# Designing a nanobody against a MerR family protein

An arginine on one of the target's helices lies at the centre of this site, offering a charged tip for salt bridges and a long hydrocarbon stem for packing. The target is a probable transcriptional regulator of the MerR family from Alphaproteobacteria, and the binder is a 123-residue nanobody. All structures and outcomes here are computed predictions, with no measured affinities behind them.

Target sequence: MDDDGEGKLLAISEMSDLFGVTLRTLRFYEEKGLINPVRKGARRFYTSRDVGRMRVILQAKKIGLTLVEIRRVIKLVEGGAPRRDQLLELKSICATQQDLLREQHALLQEQVAEVDSVVDSLEKLIAAS

Starting nanobody: EVQLLESGGGEVQPGGSLRLSCAASGFTLSDYLMSWYRQAPGKQREWVSTIYEQGGALYAESVKGRFTISRDNAKNTLYLQMSSLRAEDTAVYYCATPEIKLAFLFGDEIKYWGQGTLVTVKP

Predicted complex (target, then binder):
Amino acid sequence: MDDDGEGKLLAISEMSDLFGVTLRTLRFYEEKGLINPVRKGARRFYTSRDVGRMRVILQAKKIGLTLVEIRRVIKLVEGGAPRRDQLLELKSICATQQDLLREQHALLQEQVAEVDSVVDSLEKLIAAS
Amino acid sequence: EVQLLESGGGEVQPGGSLRLSCAASGFTLSDYLMSWYRQAPGKQREWVSTIYEQGGALYAESVKGRFTISRDNAKNTLYLQMSSLRAEDTAVYYCATPEIKLAFLFGDEIKYWGQGTLVTVKP
């Protein structure tokens, strides 16, 4: 992709296959303005920029960022801010998400421990019945 | 430390097949996009194929239908299965990856290169 990716265009089916997403998902991201295919006749074609954006979208969704946050990330990296400022803001966004995910993980661990105890108690009651 | 080591090159007749391997160490290969490049004598290095984090692949037009990129995550190894080889496929083949797992930055510059493995297709 580093061979002048602006000259390489992907059809919607190639984009879908590349990222393992549905055509509906690609059209959803287009509708939301997150990817912007070029039109050649009736067909949509995706640029290397769209491929790069799709990688961002999927990584961001994997860590639980919302569409609003994903749009903010794309604007940040496409903006003209100095690289250090871009990195600091990206770190801030990701660190906030990291804290949230760690809190959710701790809560899930508590829930697993509680349900394990309940199941153990039920097994003892069944054995005594 | 990140290291990439290619192997599997050699001499082959036209129409033959070879499978190149690239053993990766110092990182989890499936977390990054991985690429093959090649450089023929006297020519600039050219892109051959890329496998993406999700497992989808893209190919240069000159190799599409003849080459298959794949990986084995348990062995942390990238492969290039080459078939229907032609004289113009003669080159040193390199595996390559960007430095960071940050798709967010768009410009994933290739940072790490292997030392290369020579493929020669006899006339």

Numbering runs sequentially along each chain rather than following an antibody scheme. The central arginine is target Arg55. On one side of it, the nanobody's second binding loop, CDR2, covers a hydrophobic patch around target Leu18 and Phe19. On the other, CDR3 reaches toward target Val56, Val73 and Leu90. Each step applies mutations to the template, meaning the best design so far.

Step 1. Thr50Val + Tyr52Gln + Leu58Trp + Tyr59Phe alters CDR2. Binder Tyr52 lies against target Leu18, Phe19, Val51 and Arg55, and binder Leu58 against target Leu10 and Leu18. Tyr59 makes a backbone hydrogen bond to target Lys8, while Thr50 has no lasting contact. Carrying these mutations, the modelled complex appears far less stable than the template, which is kept. No reliable pose emerges. Glutamine may cover the hydrophobic patch poorly, and tryptophan may crowd it.

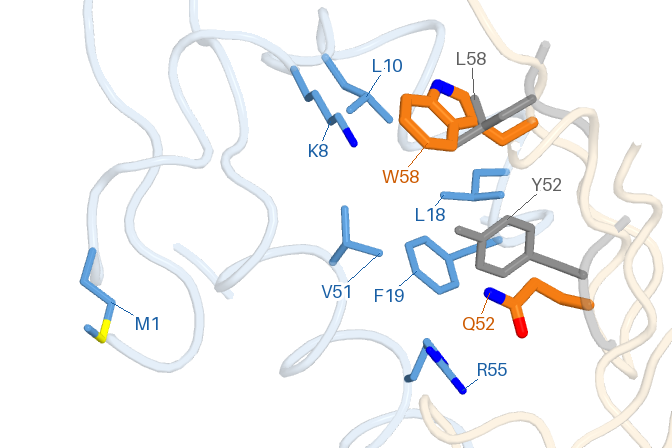
Tyr52Gln and Leu58Trp near target Leu10, Leu18, Phe19 and Arg55, with old side chains gray, new ones orange and target residues blue. Here and below, any dashes link polar atoms that lie close in one sampled model; only those that persist from model to model count as bonds in the text.

Step 2. Glu53Gly + Gln54Gly + Ala103Leu + Phe106Asp spans two loops. In CDR2, Glu53 forms a salt bridge with target Arg55, and Gln54 touches target Phe19 and Leu58. In CDR3, Ala103 sits against target Arg55 and Gln59, and Phe106 covers a surface including target Val56, Val77 and Glu78. If these mutations are applied, binding is predicted to fall sharply, so the template stands. The variant cannot be placed with confidence. Losing both a charge pair and an aromatic contact is a plausible cause.

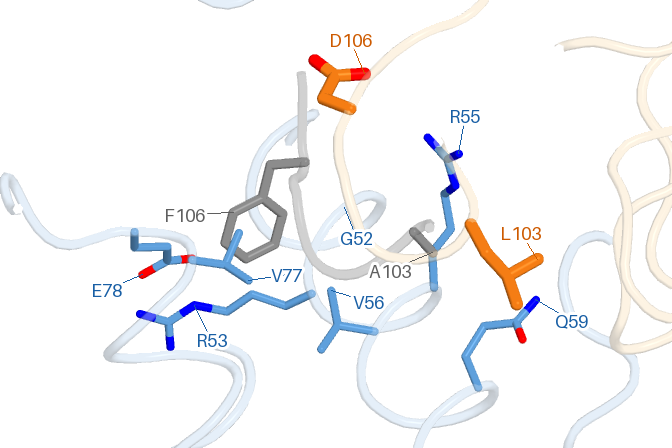
Phe106Asp and Ala103Leu with target Arg55, Val56, Gln59, Val77 and Glu78.

Step 3. Tyr52Phe + Tyr59Gln + Phe104Tyr changes the CDR2 tyrosines that meet the hydrophobic patch and target Lys8. It also changes CDR3's Phe104, which sits in a pocket of target Val56, Gln59, Ala60, Val73, Leu90 and Cys94. In the prediction, this set seems to hurt binding, and it is dropped. The pose shifts: Phe52 loses target Phe19, Gln59 only grazes target Lys8, and Tyr104 leaves the pocket to brush target Gly52 and Arg55. New hydrogen bonds to target Gln59 and Arg83 do not make up the difference. The mostly nonpolar pocket probably disfavors tyrosine's hydroxyl, which is costly to bury without a partner.

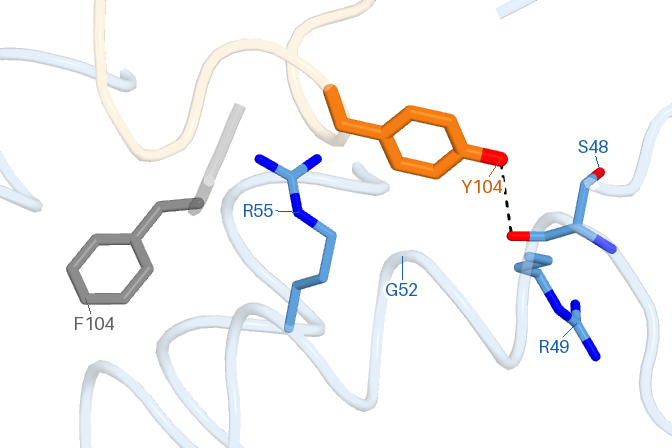
Phe104Tyr, with the two binders overlaid, near target Ser48, Arg49, Gly52 and Arg55.

Step 4. Thr50Ser + Leu105Val + Phe106Pro + Lys111Leu falls mainly in CDR3. Binder Leu105 rests on target Leu87 and Phe106 on the surface around target Val56 and Val77, while Thr50 and Lys111 make no persistent contact. With these mutations, the computed complex appears more stable, and it becomes the template. Pro106 makes a backbone hydrogen bond to target Arg83 and nestles against target Gln86, Leu87 and Leu90. Val105 only skims target Val77 and Arg83. Proline restricts the backbone and may hold the loop in a shape that suits this helix, although its contribution is not isolated.

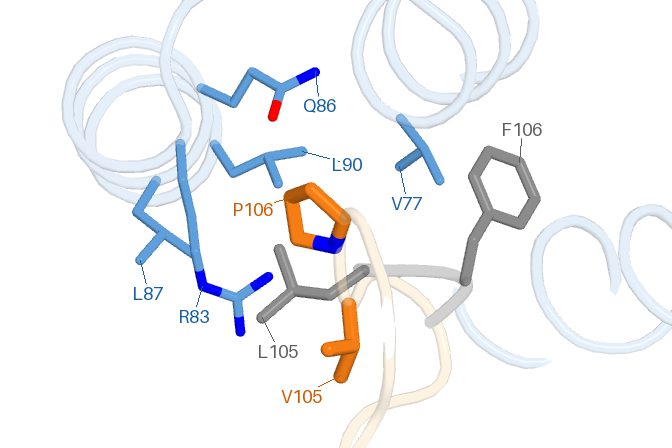
Phe106Pro and Leu105Val, with the two binders overlaid, beside target Val77, Arg83, Gln86, Leu87 and Leu90.

Step 5. Leu33Val + Ser50Asp + Ala57Pro + Ala103Lys involves all three loops. CDR1's Leu33 leans on target Arg55, Ser50 has no regular partner, and Ala57 grazes target Leu18. Ala103 fits against target Arg55, Val56 and Gln59, with a backbone hydrogen bond to the last. If this set is applied, binding is expected to drop steeply, and the template is retained. There is no dependable pose to inspect, but a long, positive lysine seems ill suited to a close fit beside an arginine.

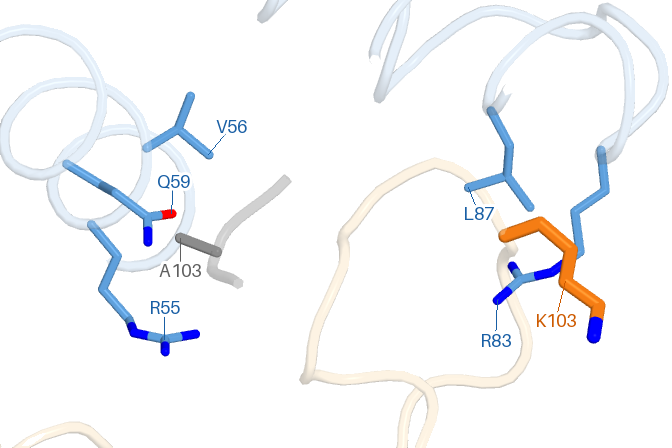
Ala103Lys, overlaid on the template's pose, with target Arg55, Val56 and Gln59.

Step 6. Leu33Val + Leu58Asn + Phe104Arg replaces the binder's leucine on target Arg55, its leucine on target Leu10 and Leu18, and its pocket phenylalanine. The combination seems to hurt predicted binding badly and is discarded. The model settles on no convincing arrangement. Burying an arginine's charge among nonpolar side chains would be expensive, and asparagine probably weakens the CDR2 packing too.

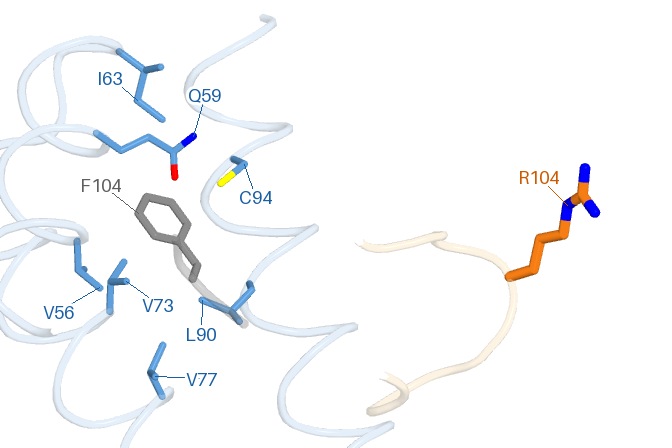
Phe104Arg, overlaid on the template's pose, among target Val56, Ile63, Val73, Leu90 and Cys94.

Step 7. Ser50Thr + Tyr52Arg + Phe104Tyr + Gly107Phe restores the binder's original threonine at a position without steady contact. It also replaces the rings on the hydrophobic patch and in the pocket, and a glycine that brushes target Arg83. Carrying these mutations, the modelled complex appears much less stable than the template, which stays. Its geometry is uncertain. Tyr104 may repeat the difficulty of step 3, while Arg52 would bring positive charge close to target Arg55.

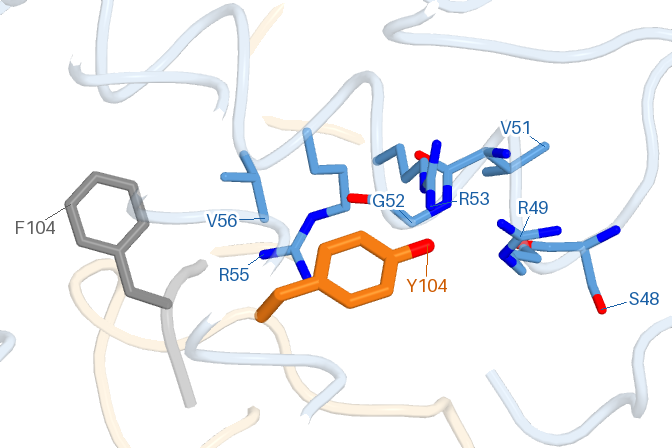
Phe104Tyr, overlaid on the template's pose, with target Val51, Gly52, Arg55 and Val56.

Step 8. Glu53Ser + Pro106Asp exchanges the binder's salt-bridge partner for target Arg55 and its proline against target Gln86, Leu87 and Leu90. If the pair is applied, computed binding goes down a long way, leaving the template unchanged. No trustworthy contacts can be read. Serine cannot replace the charge pair, and aspartate lacks proline's rigid nonpolar ring, so either could be responsible.

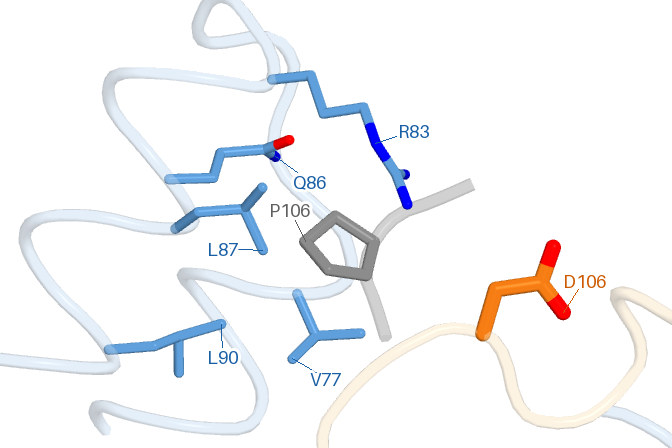
Pro106Asp, overlaid on the template's pose, beside target Arg83, Gln86, Leu87 and Leu90.

Step 9. Phe104Leu + Val105Glu changes the binder's pocket residue and its neighbour, which lightly touches target Val77 and Arg83. The pair seems to hurt binding in the model and is not kept. Glu105 gains a salt bridge with target Arg83, but Leu104 makes only glancing contact with target Val77 and Leu90, and Ala103 loses its packing on target Gln59. Hydrophobicity alone is apparently not enough: the pocket may need the reach and flat face of a ring.

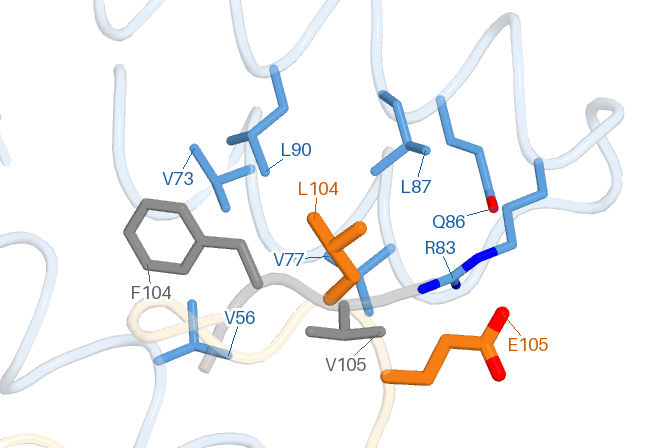
Phe104Leu and Val105Glu with target Val56, Val73, Val77, Arg83 and Leu90.

Step 10. Tyr52His + Gly107Ala alters the binder's tyrosine on target Leu18, Phe19, Val51 and Arg55, and its glycine near target Arg83. With this pair, the predicted complex appears far less stable, so the template remains. The binder finds no well-defined position. Histidine may be too small and polar for the patch, or the loop may need a backbone conformation that glycine adopts more easily than alanine.

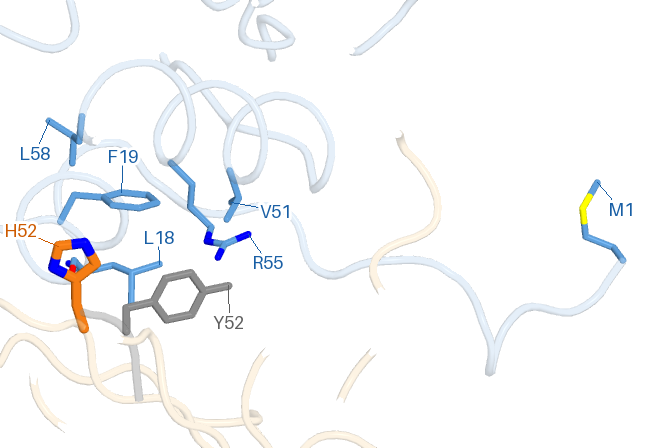
Tyr52His with target Leu18, Phe19, Val51 and Arg55.

Step 11. Ser35Gly + Leu58Asp + Phe104Arg + Glu109Asp revisits the binder's leucine on target Leu10 and Leu18 and its pocket ring. Ser35 in CDR1 has no steady contact, and Glu109 just reaches target Met1 and Arg55. If these mutations are made, binding is predicted to fall heavily, and they are set aside. The pose is unresolved. As in step 6, the likely problem is polar or charged groups at two hydrophobic contacts.

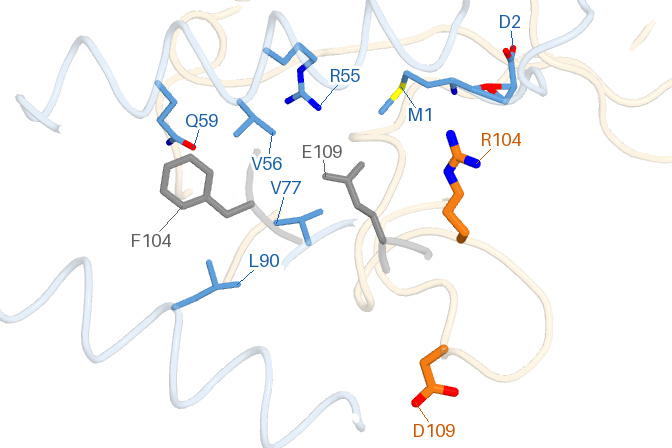
Phe104Arg and Glu109Asp, overlaid on the template's pose, with target Met1, Arg55, Val56 and Leu90.

Step 12. Lys101Asn + Asp108Pro replaces two charged CDR3 residues, which in this template only graze target Gln59 and Arg83, respectively. The pair seems to help predicted binding, and the variant becomes the template. Asn101 hydrogen-bonds to target Arg55, while Pro108 has no lasting contact. Binder Glu53 gains a hydrogen bond to target Gln59, and Ala103 loses its packing on that residue. The benefit could come from the new polar contacts, a stiffer loop, or both.

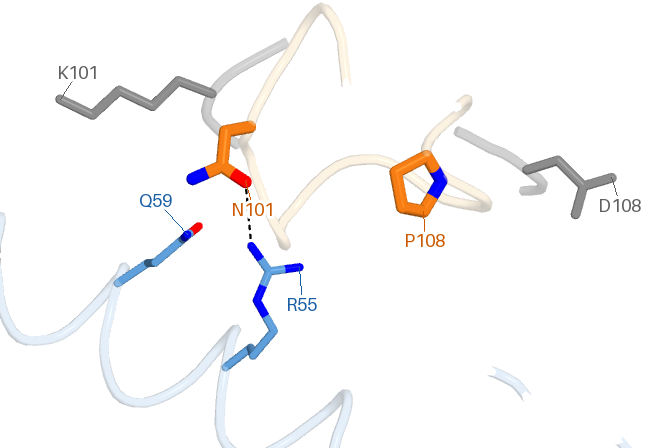
Lys101Asn and Asp108Pro with target Arg55 and Gln59.

Step 13. Glu99Pro + Asn101Lys + Leu102Thr stays within CDR3. Glu99 has no consistent partner, Asn101 bonds to target Arg55, and Leu102 brushes target Gln59. Carrying these mutations, the modelled complex appears about as stable as the template, which is kept. Thr102 hydrogen-bonds to target Gln59 and Phe104 gains contact with target Leu65. However, Lys101 makes no bond to target Arg55, and Glu53 loses its bond to target Gln59. The gains and losses may simply cancel.

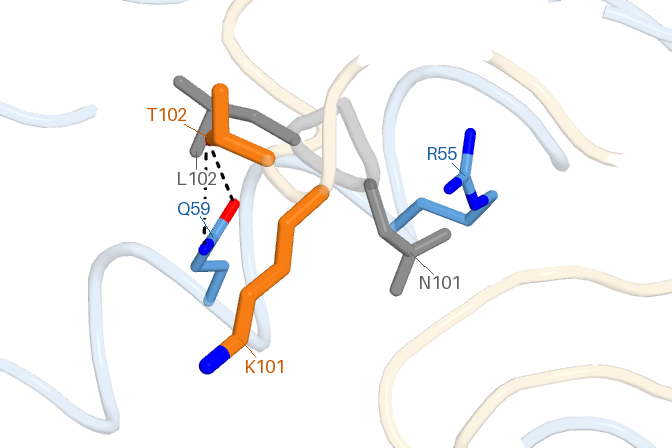
Asn101Lys and Leu102Thr with target Arg55 and Gln59.

Step 14. Glu53Tyr + Gln54Thr + Pro106Ile affects both sides of the site. Binder Glu53 pairs with target Arg55 and Gln59, and Gln54 rests on target Phe19 and Leu58. Pro106 touches target Gln86 and makes its backbone bond to target Arg83. If this set is applied, expected binding goes down greatly, so the template holds. No clear binding mode is found. As in step 8, the acid and the proline disappear together, and larger side chains apparently do not compensate.

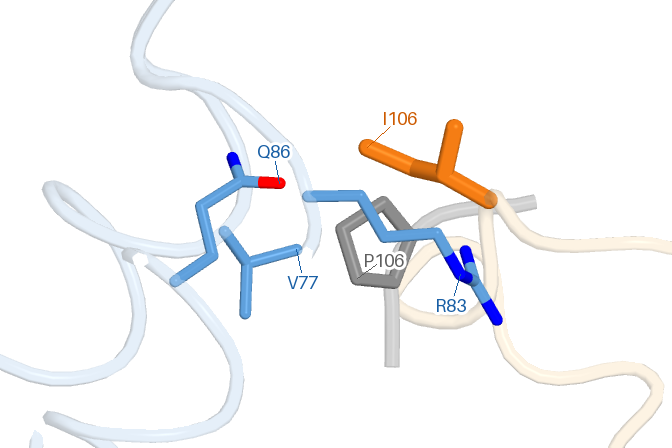
Pro106Ile, overlaid on the template's pose, near target Val77, Arg83 and Gln86.

Step 15. Leu33Phe + Glu53Leu + Asn101Gln + Ala103Tyr changes binder residues that all meet target Arg55, through packing, a salt bridge or a hydrogen bond. The set seems to hurt computed binding severely and is rejected. The variant has no credible placement. Two added rings may crowd the arginine just as it loses its acidic partner.

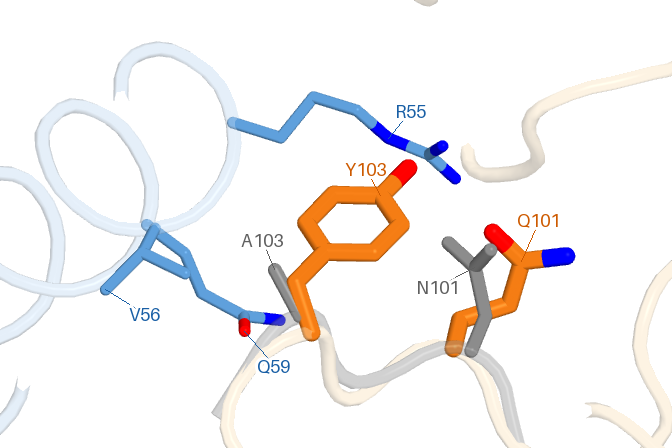
Ala103Tyr and Asn101Gln with target Arg55, Val56 and Gln59.

Step 16. Ile100Tyr + Leu102Thr + Ile110Pro replaces two CDR3 isoleucines that lack steady contacts and the leucine that skims target Gln59. With these mutations, the predicted complex appears more stable, and it becomes the template. Thr102 hydrogen-bonds to target Gln59, while Tyr100 and Pro110 make no regular contact. The hydrogen bonds from Glu53 to target Gln59 and from Asn101 to target Arg55 are lost. Step 13 made a similar trade without benefit, so contacts alone do not explain the gain; an effect on loop shape is possible.

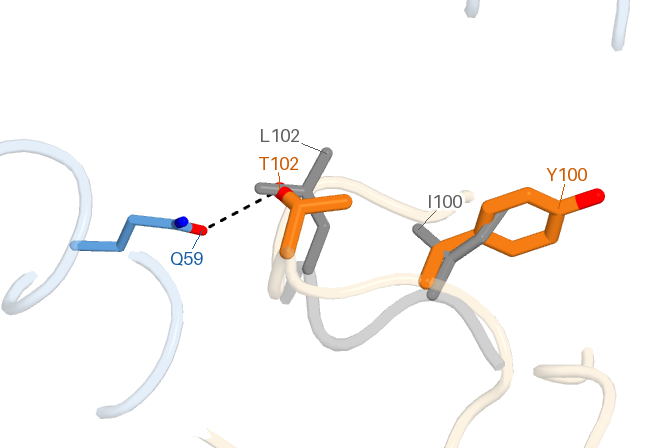
Leu102Thr and Ile100Tyr with target Gln59.

Step 17. Leu33Thr + Gln54Trp + Pro106Met changes one residue in each loop. Binder Leu33 lies on target Arg55, Gln54 on target Phe19, and Pro106 along the target helix from Arg83 to Leu90. If these are applied, modelled binding drops markedly, and the template is retained. New contacts cannot be assigned reliably. Flexible methionine may release the loop's shape, although tryptophan's bulk or threonine's shorter reach could also matter.

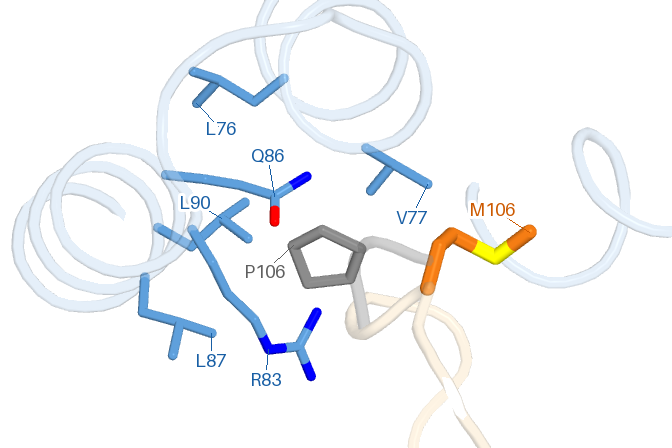
Pro106Met with target Arg83, Gln86, Leu87 and Leu90.

Step 18. Gln54Trp + Tyr59Trp + Phe104Thr replaces the binder's glutamine on target Phe19 and the tyrosine that lightly meets target Lys8. It also replaces the ring now enclosed by target Val56, Gln59, Ala60, Ile63, Val73 and Cys94. The set seems to hurt predicted binding greatly and is not adopted. The pose is again undetermined. Threonine would probably leave much of the pocket empty, and the tryptophans may be hard to accommodate.

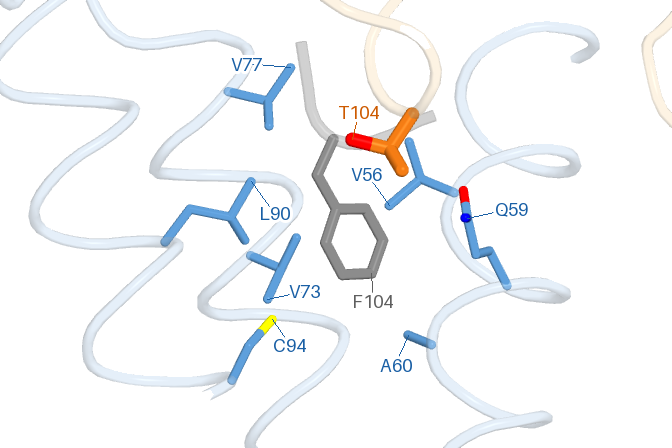
Phe104Thr among target Val56, Gln59, Ala60, Val73 and Cys94.

The best design overall is the template from step 16, which is predicted to bind far better than the starting nanobody and has a confidently modelled interface. It combines steps 4, 12 and 16 as Thr50Ser + Ile100Tyr + Lys101Asn + Leu102Thr + Leu105Val + Phe106Pro + Asp108Pro + Ile110Pro + Lys111Leu.

Final nanobody: EVQLLESGGGEVQPGGSLRLSCAASGFTLSDYLMSWYRQAPGKQREWVSSIYEQGGALYAESVKGRFTISRDNAKNTLYLQMSSLRAEDTAVYYCATPEYNTAFVPGPEPLYWGQGTLVTVKP

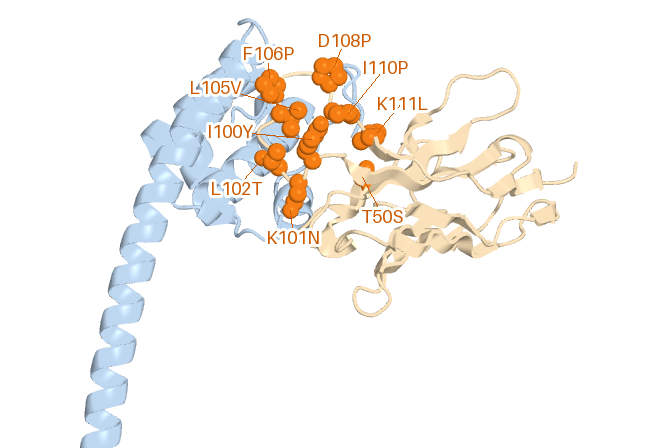
The whole final complex, with the target pale blue, the binder pale orange and side chains that differ from the start as orange spheres.

The predictions favor a binder that keeps two aromatic anchors: Phe104 in the pocket around target Val56, Val73 and Cys94, and Tyr52 on the patch of target Leu18, Phe19 and Val51. Around target Arg55, they favor an acid at binder position 53, a leucine at 33 and a small alanine at 103. Binder Leu58 adds hydrophobic cover on target Leu10 and Leu18, Thr102 offers a hydrogen bond to target Gln59, and Pro106 fits the helix bearing target Arg83 and Leu87.

The predictions disfavor charged, polar or smaller side chains in the pocket, charge on the hydrophobic patch, bulk at binder position 103, and loss of binder Glu53 or Pro106. Because mutations always came in groups, these preferences are inferences. Every predicted improvement kept the anchors and introduced a proline into CDR3, but the proline in step 13 came with no gain, and the CDR2 proline in step 5 was part of a large loss. The favored approach is to preserve the core contacts and adjust the CDR3 residues that flank them.